User: The target is a rhodanese domain-containing protein from the bacterial candidate phyla, possibly just one domain of it, and the binder is a nanobody.

Target sequence: MKPKDLKSKITNKEEFILLDVREREEFEPENTIPGAQNMPMGKVFLEAAKGNLPKDKKIITICKKGGRCEIVARELEKKGYDIEHLEGGIDAWKEEAS

Starting nanobody: QVQLQESGGGLVQAGSSLRLACAATGSTSNIIYMGWYRQAPGKQRGMVAIIADDGDPGYADSVKGRFTISRDNAKNTVYLQMNSLKPEDTATYYCHALALEDDDGSEELYDYWGQGTQVTVSS

Co-folded model of the target and the binder:
Amino acid sequence: MKPKDLKSKITNKEEFILLDVREREEFEPENTIPGAQNMPMGKVFLEAAKGNLPKDKKIITICKKGGRCEIVARELEKKGYDIEHLEGGIDAWKEEAS
Amino acid sequence: QVQLQESGGGLVQAGSSLRLACAATGSTSNIIYMGWYRQAPGKQRGMVAIIADDGDPGYADSVKGRFTISRDNAKNTVYLQMNSLKPEDTATYYCHALALEDDDGSEELYDYWGQGTQVTVSS
Repeated sequence: MKPKDLKSKITNKEEFILLDVREREEFEPENTIPGAQNMPMGKVFLEAAKGNLPKDKKIITICKKGGRCEIVARELEKKGYDIEHLEGGIDAWKEEAS
Repeated sequence: QVQLQESGGGLVQAGSSLRLACAATGSTSNIIYMGWYRQAPGKQRGMVAIIADDGDPGYADSVKGRFTISRDNAKNTVYLQMNSLKPEDTATYYCHALALEDDDGSEELYDYWGQGTQVTVSS
């Protein structure tokens, strides 16, 4: 999805899970999108295999430029998750806000 | 590519213990996690225990508190200590590795499986 689509979901208070798939060292509450939780790419795959990720809720993945979050979304979609990545990542989100 | 070699299965009585081992060779630096799945006749293959390279484990509810997974990163080997075995634990146990590999400029997930080792628990 594009940054404006995510802004609409947030503004409309839609229900979804927002995952920042960057490594823990890259994550700060102030350098992500409001409501995001940090779950590094490898941890996302581990939690999916453990059955700890819901298939009945929308999941949106974010990272800095959209690369890692695209890999996560693409691979979990193959496994039946309702999941998308943020195109262009956090950098594109910040550009949309300005 | 990853190759997986299992060992340690067998026939035991209920209440006994077994220890499974799985050694990974090949392109092991791309492994996200390793672990054990099991399949009884007529059932789907299900996760038993998985562990990431940082030691973070996950367990199926049916084995929690009885099975312990551990990892020796120097040997690229995972171990499953199975205590208090029950007849319901009877299955073929498969080593599994999930790897993120570069395939012609695109990263893809690959599932690697061992040949399986039989664990049979008699009452």

What does the site look like?

Reply: It is mostly helical. The target presents a hydrophobic patch of Met41, Phe45, Leu46, Ala49 and Ile71, together with Gly42 and charged residues such as Lys43, Glu47, Lys50, Arg68 and Arg74. Numbering runs sequentially along each chain, with no antibody scheme. All structures and outcomes here are computed rather than measured. Each step is compared with the template, meaning the best design so far.

User: How does the variant with glycine 58 to serine bind, compared with the starting nanobody?

Reply: It is predicted to bind far more weakly. Gly58, in CDR2, only grazes the target's Lys50, and with serine the complex has no reliable modelled arrangement. A polar hydroxyl may be unwelcome here, but there are no new contacts to confirm that. Glycine stays.

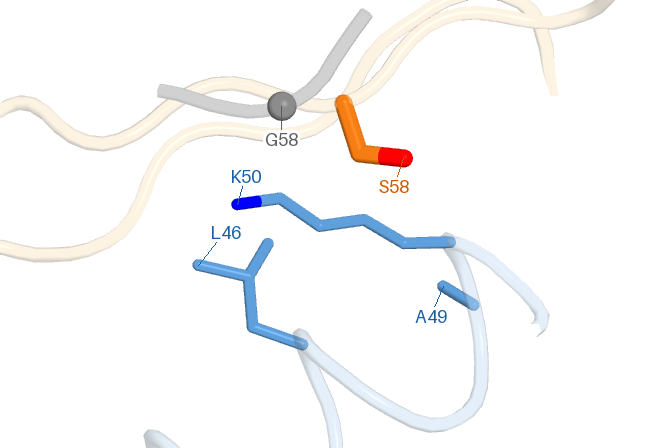
Glycine 58 to serine near Leu46, Ala49 and Lys50, with the old side chain gray, the new one orange and target residues blue. Each close-up shows one of several predicted models, with close polar atoms joined by dashes; the discussion ignores those that don't recur across predictions.

User: If the template acquires tyrosine 33 to asparagine, which way does binding move?

Reply: Upward, by the prediction. In CDR1, Tyr33 rests on the target's Leu46 and Ala49, whereas the smaller Asn33 hydrogen bonds to the backbone of its Gly42. The whole nanobody shifts: its Ile32, Met47 and Leu109 gain contact with the target's Met41, Ala49 and Ile71, respectively. Meanwhile its Ile32 leaves Phe45, Ile50 leaves Lys50, and Glu107 loses a backbone hydrogen bond to Arg74. The gain could come from the new bond or the new seating. Asn33 joins the template.

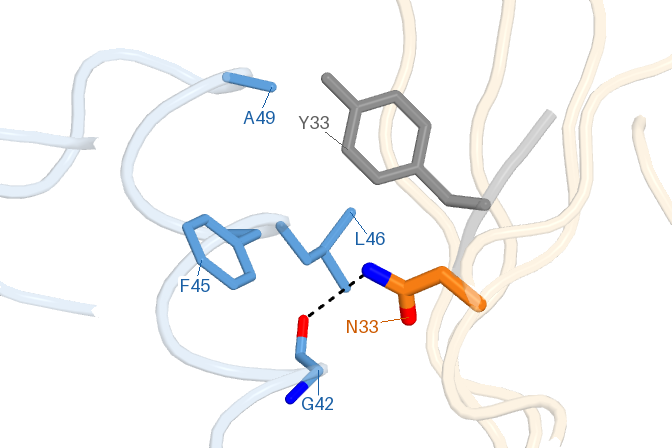
Tyrosine 33 to asparagine, with the target's Gly42, Phe45, Leu46 and Ala49.

User: Is alanine 52 to leucine likely to hurt the interaction?

Reply: No, it probably stays about the same. Ala52, in CDR2, just brushes the target's Leu46, while leucine lies against Gly42, Lys43 and Leu46. The binder's Ile32 also regains Phe45, but Asn33 loses its hydrogen bond, so gains and losses may cancel. The template keeps alanine.

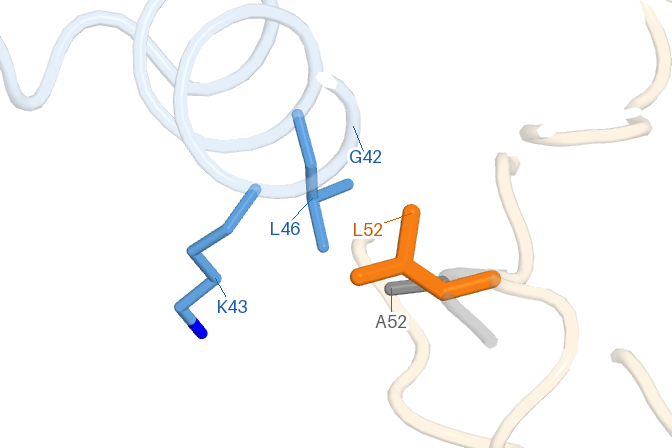
Alanine 52 to leucine, with the target's Gly42, Lys43 and Leu46.

User: What is the verdict on glutamate 107 to phenylalanine: tighter, looser or the same?

Reply: The same, as modelled. Glu107, in CDR3, skims the target's Arg68 and Ile71, and the aromatic ring skims only Ile71. The binder's Ile32 picks up Phe45 without evident benefit. The mutation is not kept.

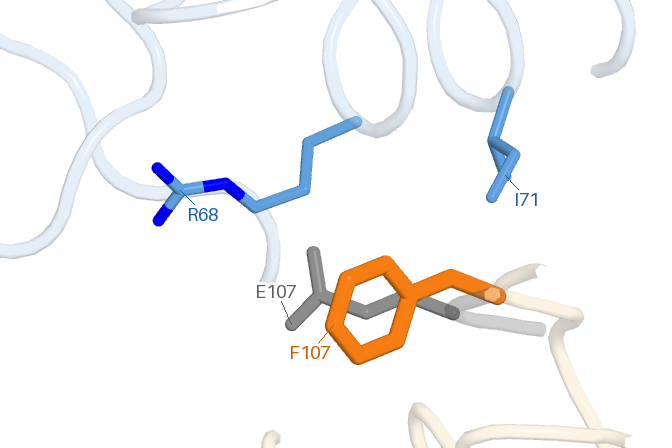
Glutamate 107 to phenylalanine, with the target's Arg68 and Ile71.

User: How does glutamate 107 to glutamine compare with the template?

Reply: It is expected to bind about as well. Glutamine keeps the faint contact with the target's Arg68 and Ile71, and the binder's Ile32 again meets Phe45. Removing the charge costs nothing apparent, which suggests that Glu107 gains little from the nearby arginine. The template is unchanged.

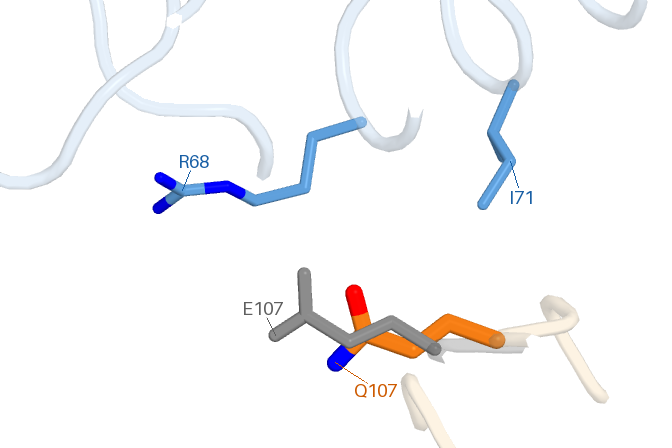
Glutamine in place of glutamate 107, beside the target's Arg68 and Ile71.

User: Suppose the template takes proline 57 to threonine. Where does binding go?

Reply: Probably nowhere. This CDR2 residue makes only glancing contact with the target's Leu46 and Lys50, whether it is proline or threonine. The proline ring seems dispensable, but the swap offers no advantage and is left out.

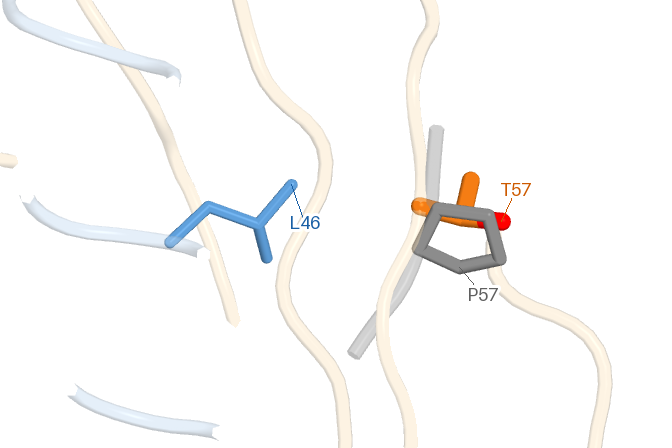
Proline 57 to threonine, with the target's Leu46.

User: Would proline 57 to alanine harm the interaction?

Reply: No, it is predicted to help. Alanine has the same marginal contact with the target's Leu46 and Lys50, so the contacts do not explain the gain. Perhaps a smaller residue lets CDR2 settle more comfortably than proline or threonine does. Ala57 is carried forward with Asn33.

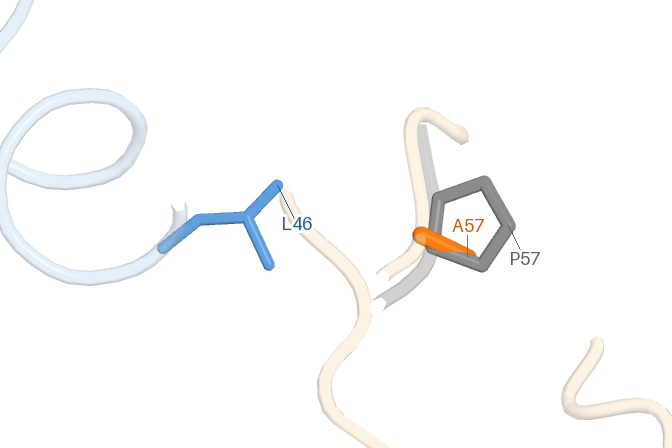
Proline 57 to alanine, with the target's Leu46.

User: Tighter, looser or the same for glycine 58 to alanine?

Reply: Tighter, in the prediction. Gly58 hardly reaches the target's Leu46 and Lys50, but alanine's methyl group sits against both. Nearby, the binder's Asp56 gains a salt bridge to Lys50 while giving up some packing against Lys43. A small nonpolar group plausibly suits the leucine and the lysine's hydrocarbon stem better than serine's hydroxyl, although serine was tried on an earlier template. Ala58 is kept.

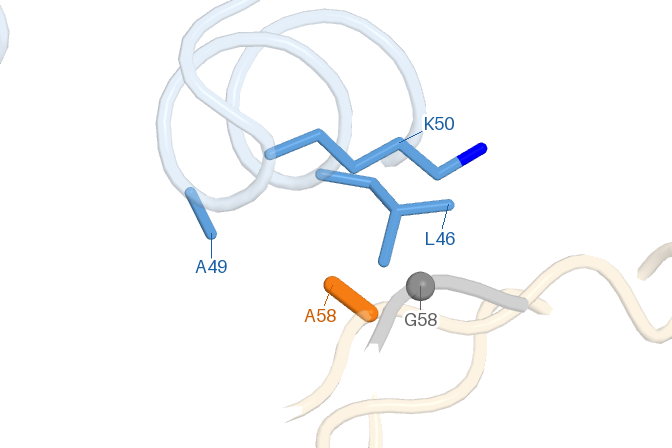
Glycine 58 to alanine, with the target's Leu46, Ala49 and Lys50.

User: How does the aspartate 104 to glycine variant bind, relative to this template?

Reply: Its computed binding is much the same. Neither residue at this CDR3 position makes lasting contact with the target, which probably explains the indifference. Aspartate remains.

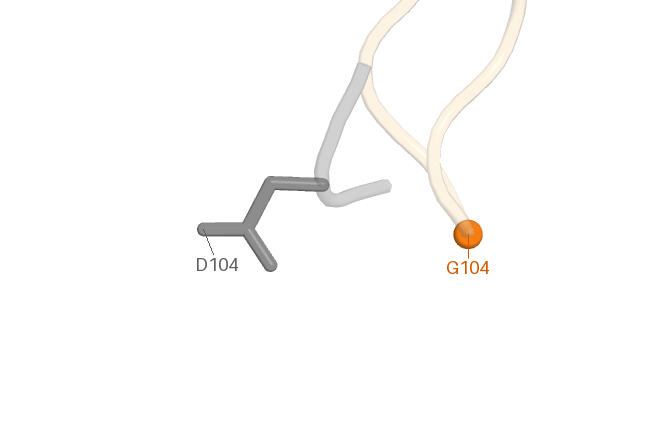
Aspartate 104 to glycine, with the old binder overlaid on the new pose and no target residue close enough to draw.

User: If the current template acquires alanine 52 to leucine, which direction does binding take?

Reply: Most likely it stays flat again. Leucine turns light contact with the target's Lys43 and Leu46 into packing against both and Gly42. The binder's Leu109 gains the target's Glu75, and its Asp53 moves away from the like-charged Glu23. However, Asn33 loses both its hydrogen bond and its packing at Gly42. Leu52 and Asn33 appear to compete for that spot, and Ala52 stays.

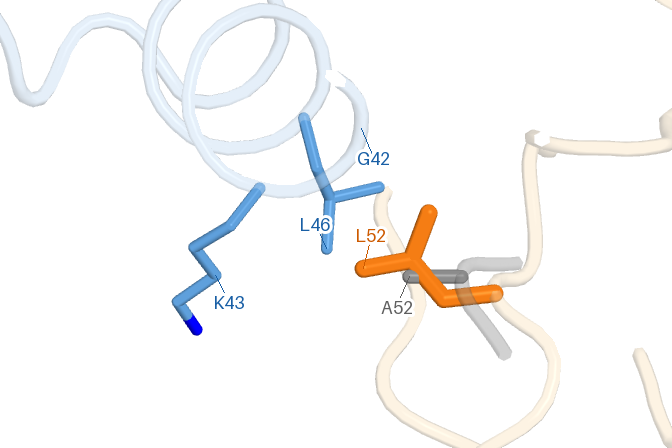
Leucine replacing alanine 52, beside the target's Gly42, Lys43 and Leu46.

User: Is aspartate 56 to glutamate likely to hurt?

Reply: Yes, it likely weakens binding. Asp56, in CDR2, forms salt bridges with the target's Lys43 and Lys50, rests on Leu46 and lies near the like-charged Glu47. Glutamate preserves all this and adds packing on Lys50, but the binder's Asp54 loses its own salt bridge to Lys43. The longer side chain may disturb how the two acids share that lysine. The template keeps Asp56.

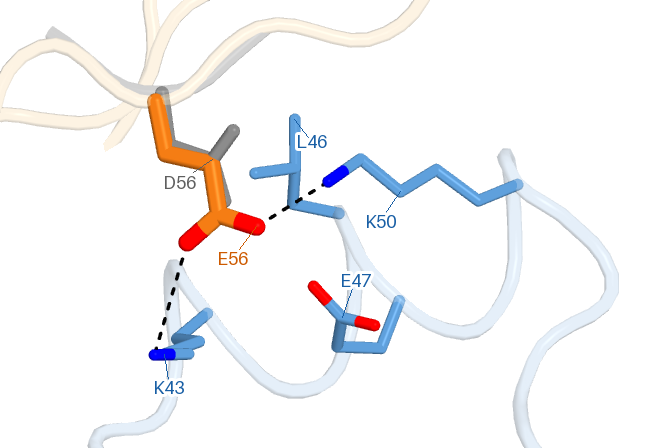
Aspartate 56 to glutamate, with the target's Lys43, Leu46, Glu47 and Lys50.

User: What is the call on alanine 57 to phenylalanine?

Reply: Much looser, as predicted. Despite its size, phenylalanine still only grazes the target's Leu46 and Lys50. Elsewhere, the binder's Asn33 stops packing on Gly42 and its Asp54 loses the salt bridge to Lys43. Bulk here seems to unsettle neighbouring contacts while adding none. Ala57 stays.

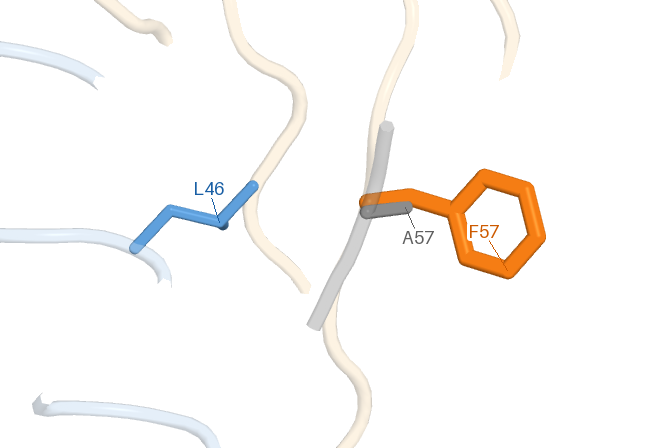
Alanine 57 to phenylalanine, with the target's Leu46.

User: How does aspartate 54 to serine bind next to the template?

Reply: It is modelled as binding far more weakly. Asp54, in CDR2, both leans on the target's Lys43 and forms a salt bridge with it, while the short, neutral serine holds no stable contact. The binder's Asp53 is no longer close to the like-charged Glu23, but that evidently does not compensate. This points to the pairing with Lys43 as a major anchor, and Asp54 is retained.

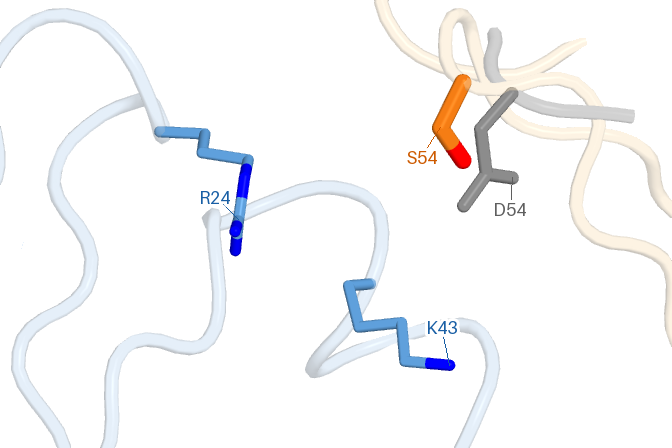
Aspartate 54 to serine, with the target's Arg24 and Lys43.

User: With glutamate 107 to leucine, would binding rise or fall?

Reply: Probably neither. Leucine trades faint contact with the target's Arg68 and Ile71 for packing on Gly67, and the binder's Leu109 gains Met41. Acidic, neutral polar, aromatic and aliphatic residues all fare alike here, suggesting a peripheral position. The mutation is set aside.

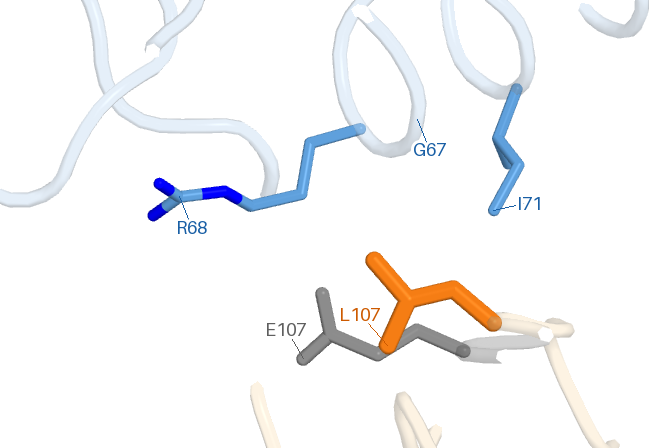
Glutamate 107 to leucine, with the target's Gly67, Arg68 and Ile71.

User: Does isoleucine 50 to arginine stand to damage the interaction?

Reply: Yes, weaker binding is expected. Ile50, in CDR2, sits against the target's Leu46, whereas arginine merely brushes Leu46 and Ala49. A flexible, charged side chain is presumably a poor substitute on this greasy surface. Isoleucine stays.

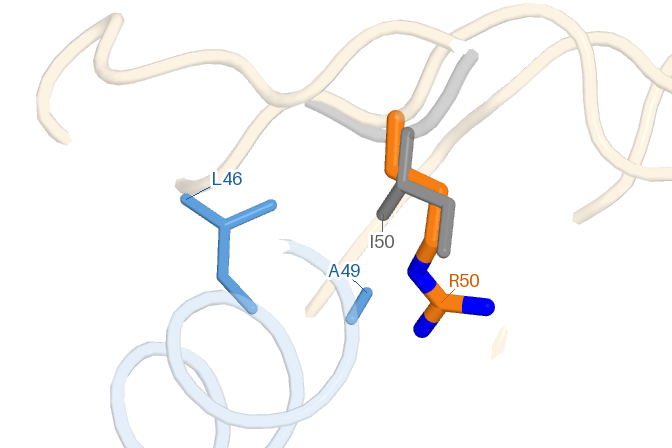
Isoleucine 50 to arginine, with the target's Leu46 and Ala49.

User: And alanine 57 to glycine: tighter, looser or the same?

Reply: About the same, by the prediction. The slight contact with the target's Leu46 and Lys50 persists without the methyl group. That fits the idea that smallness matters more here than any particular contact. The template keeps alanine.

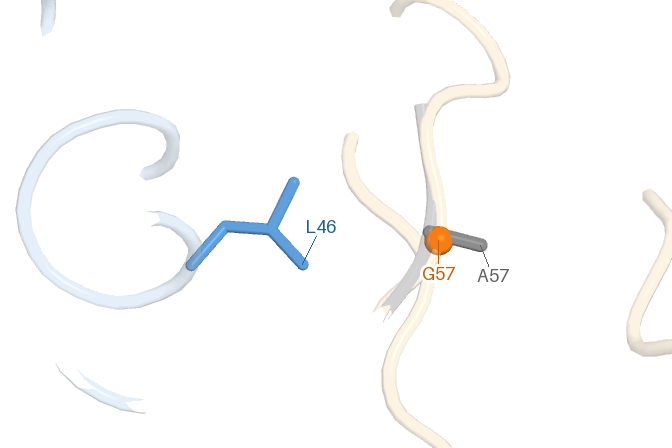
Alanine 57 to glycine, with the target's Leu46.

User: How does the alanine 58 to tryptophan variant compare?

Reply: It is predicted to bind far more weakly. Alanine nestles against the target's Leu46 and Lys50, while tryptophan lies on Ala49 and Lys50 and gives up Leu46. The space seems to fit a methyl group but not a large ring system. Ala58 stays.

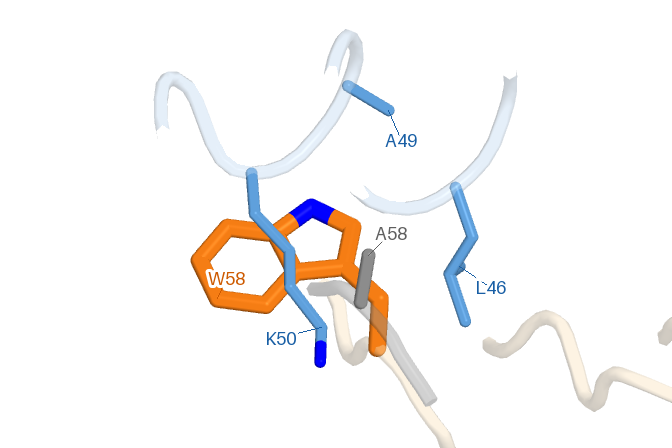
Alanine 58 to tryptophan, with the target's Leu46, Ala49 and Lys50.

User: Which design comes out best overall?

Reply: The one carrying tyrosine 33 to asparagine, proline 57 to alanine and glycine 58 to alanine. Its predicted binding is far better than the starting nanobody's, and its interface is modelled with confidence.

Final sequence: QVQLQESGGGLVQAGSSLRLACAATGSTSNIINMGWYRQAPGKQRGMVAIIADDGDAAYADSVKGRFTISRDNAKNTVYLQMNSLKPEDTATYYCHALALEDDDGSEELYDYWGQGTQVTVSS

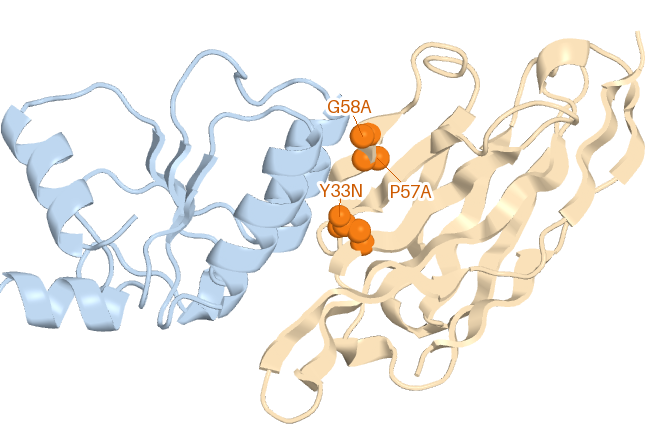
The whole final complex, with the target pale blue, the binder pale orange and side chains that differ from the start as orange spheres.

User: So what does this target want from a binder?

Reply: The predictions favor compact hydrophobic residues around the target's Leu46, supplied by Ile50 and Ala58, and short acidic ones facing its lysines: Asp54 with Lys43, and Asp56 with both Lys43 and Lys50. They also favor asparagine at binder position 33, where it can hydrogen bond to the backbone of the target's Gly42, and alanine or glycine at 57.

The binder's Ile32, Leu98, Leu100 and Leu109 cover the target's Met41, Phe45 and Ile71, and its Glu108 pairs with Arg74, though no step tests these positions directly. Binder positions 104 and 107 look tolerant, and leucine at 52 brings no net gain.

The predictions argue against bulky aromatics at binder positions 57 and 58, serine at 58, arginine at 50, lengthening the acid at 56 and removing the acid at 54.